The target here was GsiA, the ATP-binding protein of a bacterial glutathione importer, which supplies the energy for bringing glutathione into the cell.

Target sequence: MPAAQPLLELRGVSKHFHGGGIFKQGRKVQAAKAVSLTLGAGECLGLVGESGSGKSTLGRIILGIERPETGEVLFQGVNLYGKDKAAVRAVRRDLQVVFQDCFSSVNPRLTAGESIAEPLKNFARLSQREERRTVGELLELVGLKAGDAAKYPHQFSGGQLQRVCIARAISLRPKLIVLDEAVSSLDVLVQTQILALLSDLREELTMSYVFISHDLAAVARLSDRLAVMSAGEIVERLEDMADIQCLTHPVSLALLAAVLPAQPVSCFEQHSTVDNFAAAASPVQ

The binder was a 90-residue minibinder made mostly of helices.

Starting design: GLSPEEALDKADDALQLSIFRQYLGDQFSKFMKEVKKAKGEGMSDEEAAAALEAFLQEMGRLFRGMLEDETVPPPEAFAAFLAEFRRRAQ

Backbone model:
Amino acid sequence: MPAAQPLLELRGVSKHFHGGGIFKQGRKVQAAKAVSLTLGAGECLGLVGESGSGKSTLGRIILGIERPETGEVLFQGVNLYGKDKAAVRAVRRDLQVVFQDCFSSVNPRLTAGESIAEPLKNFARLSQREERRTVGELLELVGLKAGDAAKYPHQFSGGQLQRVCIARAISLRPKLIVLDEAVSSLDVLVQTQILALLSDLREELTMSYVFISHDLAAVARLSDRLAVMSAGEIVERLEDMADIQCLTHPVSLALLAAVLPAQPVSCFEQHSTVDNFAAAASPVQ
Amino acid sequence: GLSPEEALDKADDALQLSIFRQYLGDQFSKFMKEVKKAKGEGMSDEEAAAALEAFLQEMGRLFRGMLEDETVPPPEAFAAFLAEFRRRAQ
């Protein structure tokens, strides 16, 4: 039986660069080496690796920012780099992004409402009243108040501004959002809140994510599947995040080791807890 | 005005430009943090200026590739972005 068509499919995608970071000259870097991957509707794929692994390059390729040298990127069955430009335009609005530095990705001279409304103004042809109502609903959907539409970026905490960027990204009801280090600049408590929001939104709006991060703990909380990148290749995959303890590749183990608890649990504490507490002697309250 | 097809093409162009503007802002923030660190480690003003030019040239390459016609000059909006980020770096 043929498999169901994936929402996103990379087929043998390759990309080489000349040069490196701001302190390297003339070096050729193979940022993607015939990379293939798929993403189904409603899924979140975690794409992890260290700096220079190629994960950001794949993100740019998916978003149409970076043209691959070889291979294909199919979104909803449409080759995003193909000759049928009408077909590409028909699906492109369904693909959105949230970047790491939200403050730098918004126009500081616009209010939150104006920033969220930008995609709506281009596509939806709403009256001013309809636009204000929709912006207010989007703000409430991401856990802000409709009145926050009048605030400028500097009037938000980092976590609140990230919620504004998420509201902008979901405004056209996309099918896929690329999350490019989207929580990496936030403290751990705020990260947890944003990851919970993203999980709720995915289910409520029936969206898929490609979650690009170097932090395996953050990825494991949101993602259904995992692809581990190193040196332009996918070196290990999990089809089910529940199998995270089954990772074996040295790169994967290094990423996993970075998120393990720093303080070991003592033998006495281990013996005395089902959930780390004497509460195992009592019924659940 | 615009025909339905022309309006849709314009909306799609604005979407691509918006995504790239968001990317450019994110990347510029990361670039400036790297330059600040490197200047604290002895990078000269001339080296920082050369790094900025390389950064802006790379962003221009990405933008032209995104438009699928590398011989077409950037839209006026992208030229304004380059000028603005050049000013912010000074």

Every structure and every outcome below, whether better, worse or level, was computed rather than measured.

In the starting model, the binder's long first helix did most of the work. Near its beginning, the acids D9 and D12 paired with the target's arginines R89 and R92. L15 lay against R92, R93 and F123, while Q16 hydrogen-bonded to R92. Further along, I19, F20 and Y23 covered the greasy I65, Q22 reached R168, and D26 and S29 met the loop around D101. Helix 2 added R61, paired with the target's E66, and M66, resting on I65. M43, in the loop between these helices, touched F23. Each trial below changed a few residues at once and was compared with the running best, which at first was this starting design.

Trial 1 combined A7L, Q16D and F20M. Carrying them, the binder was, in relation to the running best, severely impaired in predicted binding. All three residues sit on helix 1. Q16 had held R92 through a hydrogen bond; D16 lay against F123 instead. F20 had rested on I65, and M20 made no lasting contact. A7 had only grazed the target, and L7 did no more. Although an acid should suit an arginine, aspartate is shorter than glutamine and may not have reached R92. The three changes came together, so none can be blamed alone.

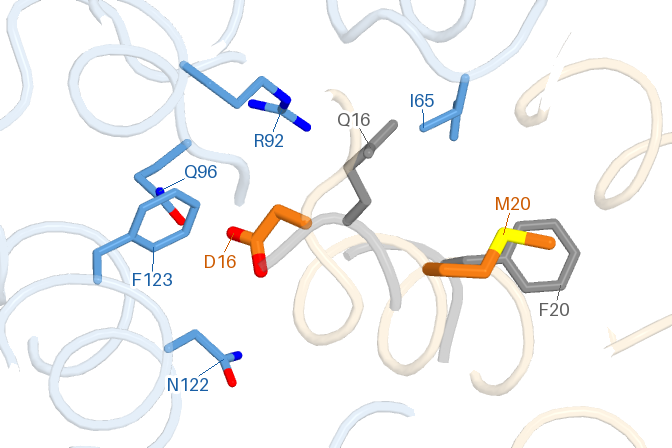
Q16D and F20M near target residues I65, R92 and F123, with the old side chains in gray, the new ones in orange and the target's residues in blue. These views use one predicted model apiece and draw its polar contacts as dashes; the text counts only contacts that most of the models share.

Trial 2 combined L15Q, S18D and P73Q. Together they were expected to render the binder less potent at binding the target than the running best. On helix 1, L15 had covered R92, R93 and F123; Q15 kept F123 and gained a hydrogen bond to Q96, but let go of both arginines. S18 had sat at the edge of E118, and D18 placed a second negative charge beside it. That repulsion probably did not help. P73, in the loop after helix 2, touched nothing before or after.

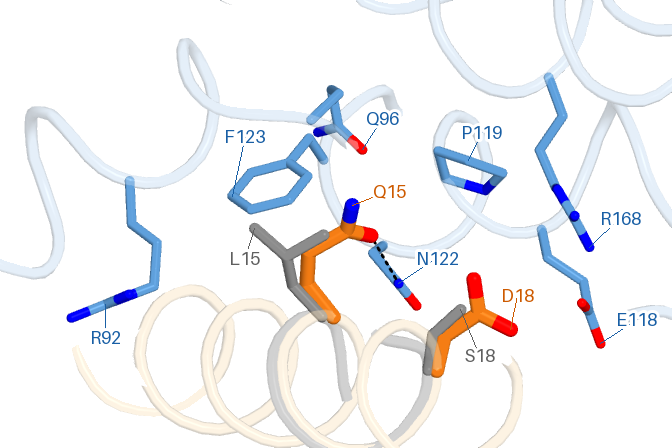
L15Q and S18D beside target residues R92, Q96, E118 and F123.

Trial 3 combined A11Y, Y23Q and D26M, all on helix 1. Taken as a set, this variant was predicted to bind the target far less tightly than the running best. A11 had nestled against N122 and F123, contacts that Y11 lost. Q23 still touched R60, I65 and F99, but without tyrosine's aromatic ring. D26 had hydrogen-bonded to the backbone of Q100 and D101, whereas M26 only lay against F99. A likely contributor was the swap of a polar side chain for a greasy one that could not replace those hydrogen bonds.

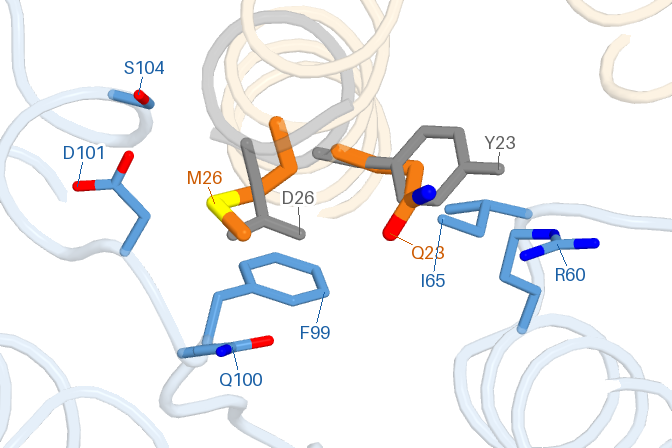
Y23Q and D26M near target residues R60, I65, F99, Q100 and D101.

Trial 4 combined D9N, L15H, D26N and T71I. Predicted affinity annotation for the set: a clear improvement over the running best. N9 gave up the salt bridge to R89 but stayed against it, with a hydrogen bond from its own backbone. H15 kept R92 and F123 and added side-chain hydrogen bonds to the backbone of R92 and L95. N26 held the backbone of D101 and also bonded to S105. I71, in the loop after helix 2, came only to the fringe of R89 and R92. One plausible gain was at position 26, where a neutral side chain removed a negative charge from beside D101. The set was not split, so credit stays shared. All four substitutions were carried forward as the new running best.

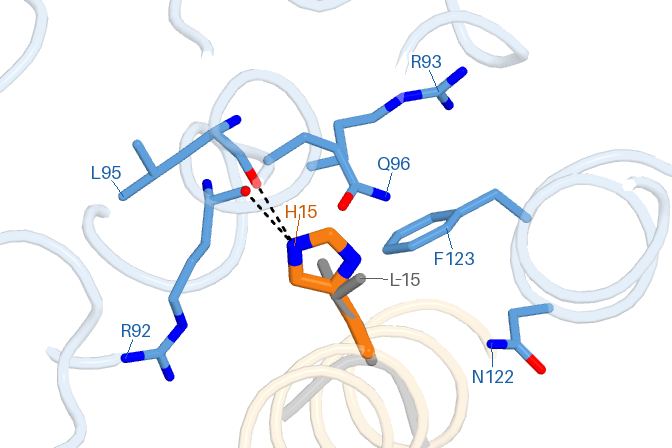
L15H beside target residues R92, L95, Q96 and F123.

Trial 5 added N9E, Q16E, M43W and A51N to that design. With these made, binding of this binder to the target would, by prediction, be badly compromised. Yet E9 and E16 formed salt bridges with R89 and R92, W43 still covered F23, and N51, on helix 2, gained contact with F23, including a hydrogen bond to its backbone. Elsewhere, D13 lost its salt bridge to R89, N26 its bond to S105, and E70 its contact with K85. These losses seem modest beside the gains, and the contacts do not really explain so large a drop.

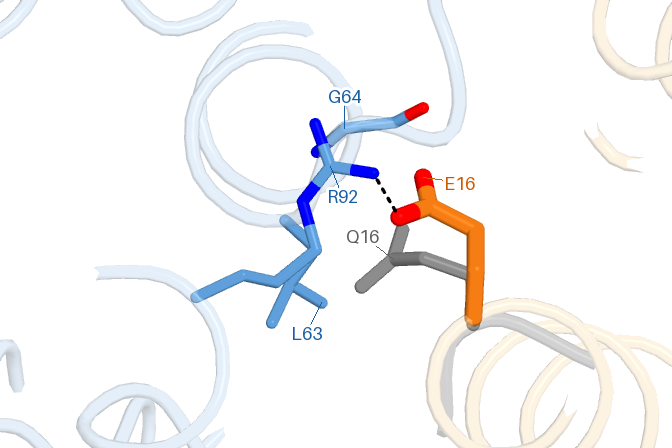
Q16E near target residues L63, G64 and R92.

Trial 6 combined D12A, A38R and P73Q. The model said this set left the interface with the target about as strong as in the running best. D12 had bridged R89 and R92; A12 lost both salt bridges but still rested against the two arginines. R38, at the far end of helix 1, picked up F23, which A38 had not touched. Q73 remained clear of the target. The arginine patch perhaps did not depend on D12's charge, since other residues also met it.

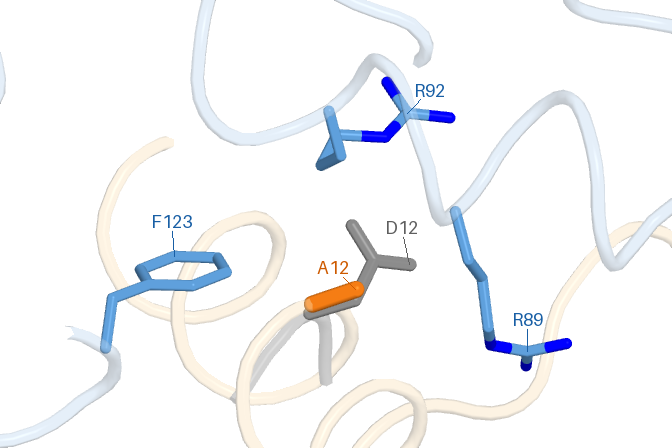
D12A against target residues R89, R92 and F123.

Trial 7 kept D12A and P73Q but paired them with P74D instead of A38R. Carrying this set, the binder was, in relation to the running best, improved in predicted binding. A12 again lay against R89 and R92 without a salt bridge. Q73 just reached R89, while D74, next to it in the loop, touched nothing. Elsewhere, R21 gained a hydrogen bond to the backbone of V106, and F20 returned to I65. Those shifts may have helped, but nothing isolates P74D, and its own contacts offer no explanation. D12A, P73Q and P74D joined the running best.

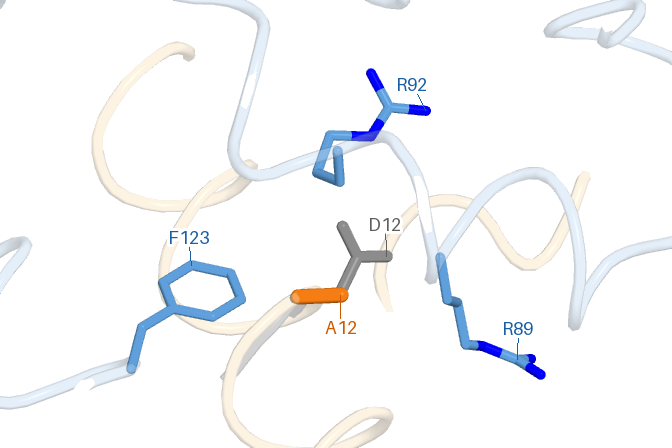
D12A, in its second set, facing target residues R89, R92 and F123.

Trial 8 combined R21Y, Q22E, R61N and L62M. This set was expected to render the binder far less potent at binding the target than the running best. On helix 1, R21 had held the backbone of V106 and lain against N107; Y21 held neither. E22 kept Q22's neighbors and formed a salt bridge with R168. On helix 2, N61 lost R61's salt bridge to E66, while M62 still covered I65 and E66. Losing two positively charged side chains, and the contacts they made, is a reasonable suspect.

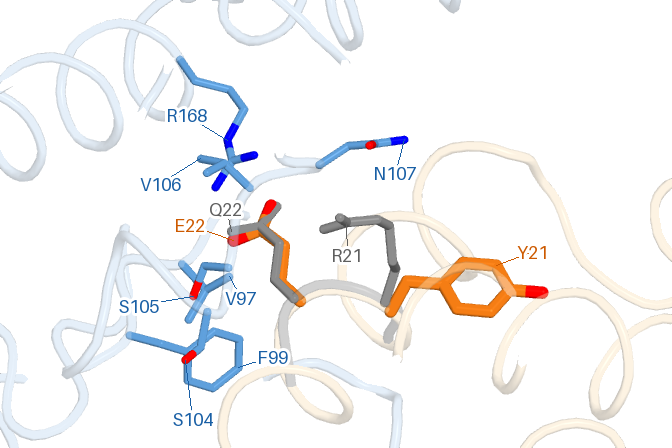
R21Y and Q22E near target residues F99, S105, V106, N107 and R168.

Trial 9 combined H15L, A38R and R88L. Taken as a set, this variant was predicted to bind the target about as tightly as the running best. L15 gave up H15's hydrogen bonds to the backbone of R92 and L95 but still covered R92, R93 and F123. R38 gained F23 and a hydrogen bond to Q25. On helix 3, L88 lost R88's bond to the backbone of V106 yet stayed against P108. Leucine's greasy bulk may have offset the lost polar contacts at position 15, though R38 could also have compensated.

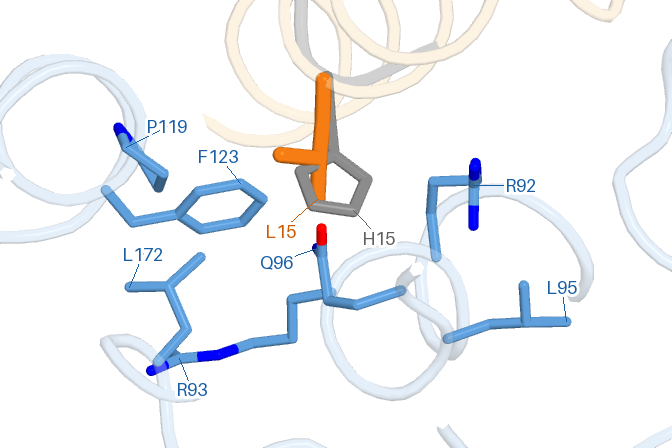
H15L beside target residues R92, R93, L95, Q96 and F123.

Trial 10 combined A11V, R21E and I71F. Predicted affinity annotation for the set: a steep decline from the running best. V11 lost A11's contacts with N122 and F123. E21 lost both the bond to the V106 backbone and the contact with N107. F71 lost I71's hold on G64 and Y81. At position 21, glutamate is shorter than arginine and opposite in charge, which may explain why it could not stand in. The other two losses could have mattered as much.

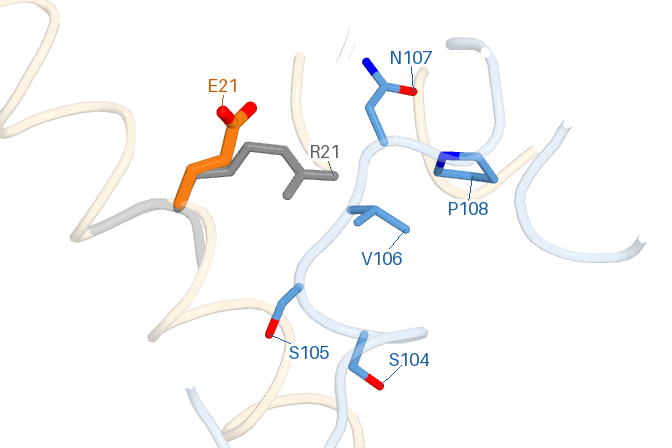
R21E near target residues S105, V106, N107 and P108.

Trial 11 combined Q22E, E58D and Q73H. With these made, binding of this binder to the target would, by prediction, be nearly untouched. E22 kept F99, S105 and R168, trading a hydrogen bond to R168 for a salt bridge. On helix 2, E58 had sat uncomfortably near the target's E66, and D58 no longer did. H73 lost Q73's slight touch on R89. Glutamate is close to glutamine in size, and its charge suits R168, so the swap was plausibly easy to absorb.

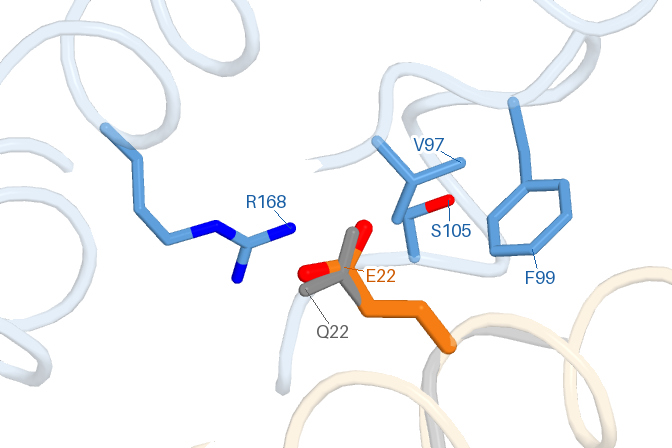
Q22E against target residues F99, S105 and R168.

Trial 12 combined L8K, N9A and E34D, all on helix 1. The model said this set left the interface with the target about as strong as in the running best. L8 had skimmed R89, A90 and F123, and K8 met nothing. A9 lost N9's hydrogen bond to R89 but still lay against it. D34 kept E34's place beside F23, along with its charge. The N9 hydrogen bond probably contributed little on its own.

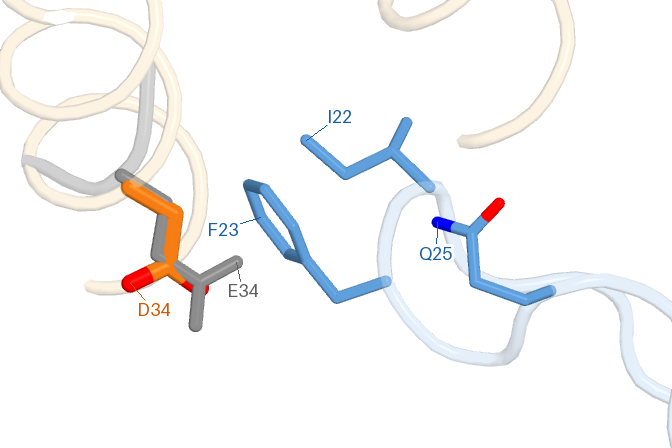
E34D near target residues I22, F23 and Q25.

Trial 13 combined A14V, S29P, Q73F and R88Q. Carrying this set, the binder was, in relation to the running best, severely impaired in predicted binding. V14 still touched N122. S29 had hydrogen-bonded to D101, while P29 only brushed S104. F73 found no partner. Q88 exchanged R88's bond to the V106 backbone and its contact with P108 for N107. R21 also let go of V106. S29P is a fair suspect, because proline fits poorly within a helix, but no variant tested it alone.

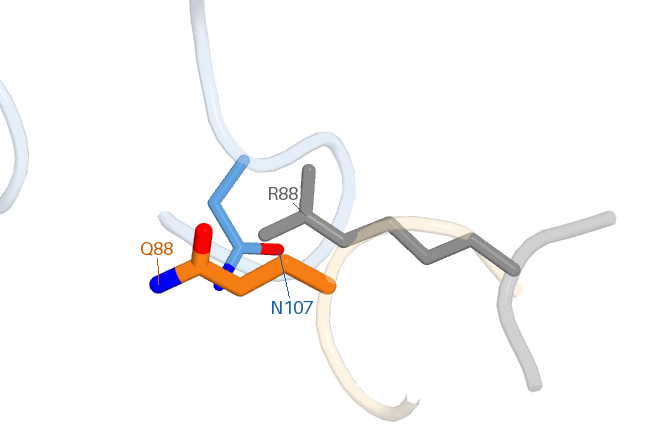
R88Q near target residue N107, with the old binder laid onto the new pose.

Trial 14 combined A11E, S18R, Q22Y and Q73W. This set was expected to render the binder far less potent at binding the target than the running best. E11 still touched N122 and F123. R18 lay against E118 and P119 and bonded to N122, an apparently good match of charge. Y22 kept F99 and R168 but lost S105, and W73 touched nothing. R21 again lost the V106 backbone. Extra bulk at positions 11 and 22 may have disturbed the fit, though the contacts do not settle it.

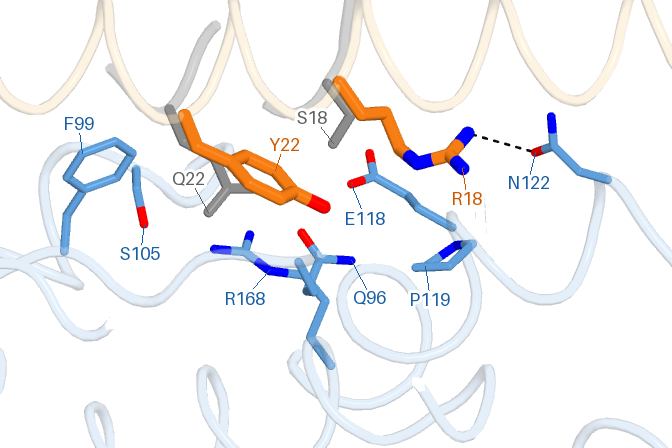
S18R and Q22Y near target residues F99, S105, E118, N122 and R168.

The overall best was therefore the design from trial 7, carrying D9N, D12A, L15H, D26N, T71I, P73Q and P74D. It was predicted to bind far better than the starting design.

Final design: GLSPEEALNKAADAHQLSIFRQYLGNQFSKFMKEVKKAKGEGMSDEEAAAALEAFLQEMGRLFRGMLEDEIVQDPEAFAAFLAEFRRRAQ

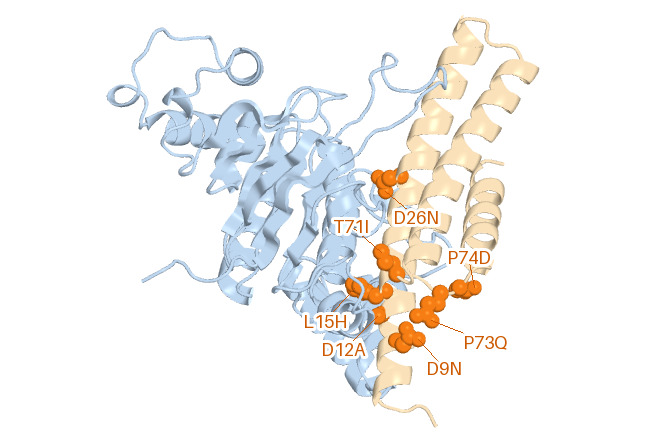
The whole final complex, with the target in pale blue, the binder in pale orange and the side chains that differ from the start as orange spheres.

What did this target seem to want? The predictions favor a first helix that fits closely and makes polar contacts at chosen points. Position 11 is best kept as small alanine: tyrosine, valine and glutamate all appeared in sets that fell sharply. Q16 should stay, since both acids came with large losses, even where one paired with R92. Salt bridges to the R89 and R92 patch looked dispensable, as alanine was tolerated at 9 and 12. Position 15 accepted histidine or leucine, while glutamine came with a loss.

R21 deserves the most protection. Both replacements came with steep declines, and its bond to the V106 backbone was missing from every sharply worse variant of the final design but kept in the level ones. Position 22 suits glutamine or glutamate facing R168, not tyrosine. Position 26 favors asparagine beside D101 over greasy methionine. Y23 and F20 are best left aromatic over I65, and S29 should not become proline. At position 18, serine is the safe choice, because aspartate crowds E118 and arginine came with a large loss.

Beyond helix 1, the predictions favor keeping R61 near E66, I71 against G64 and Y81, and M43 on F23, although each was tested only alongside other changes. Position 73 has little contact to offer, and bulky aromatics there gained none. The broader lesson is that a new contact does not guarantee a better prediction: several variants gained salt bridges and still fell.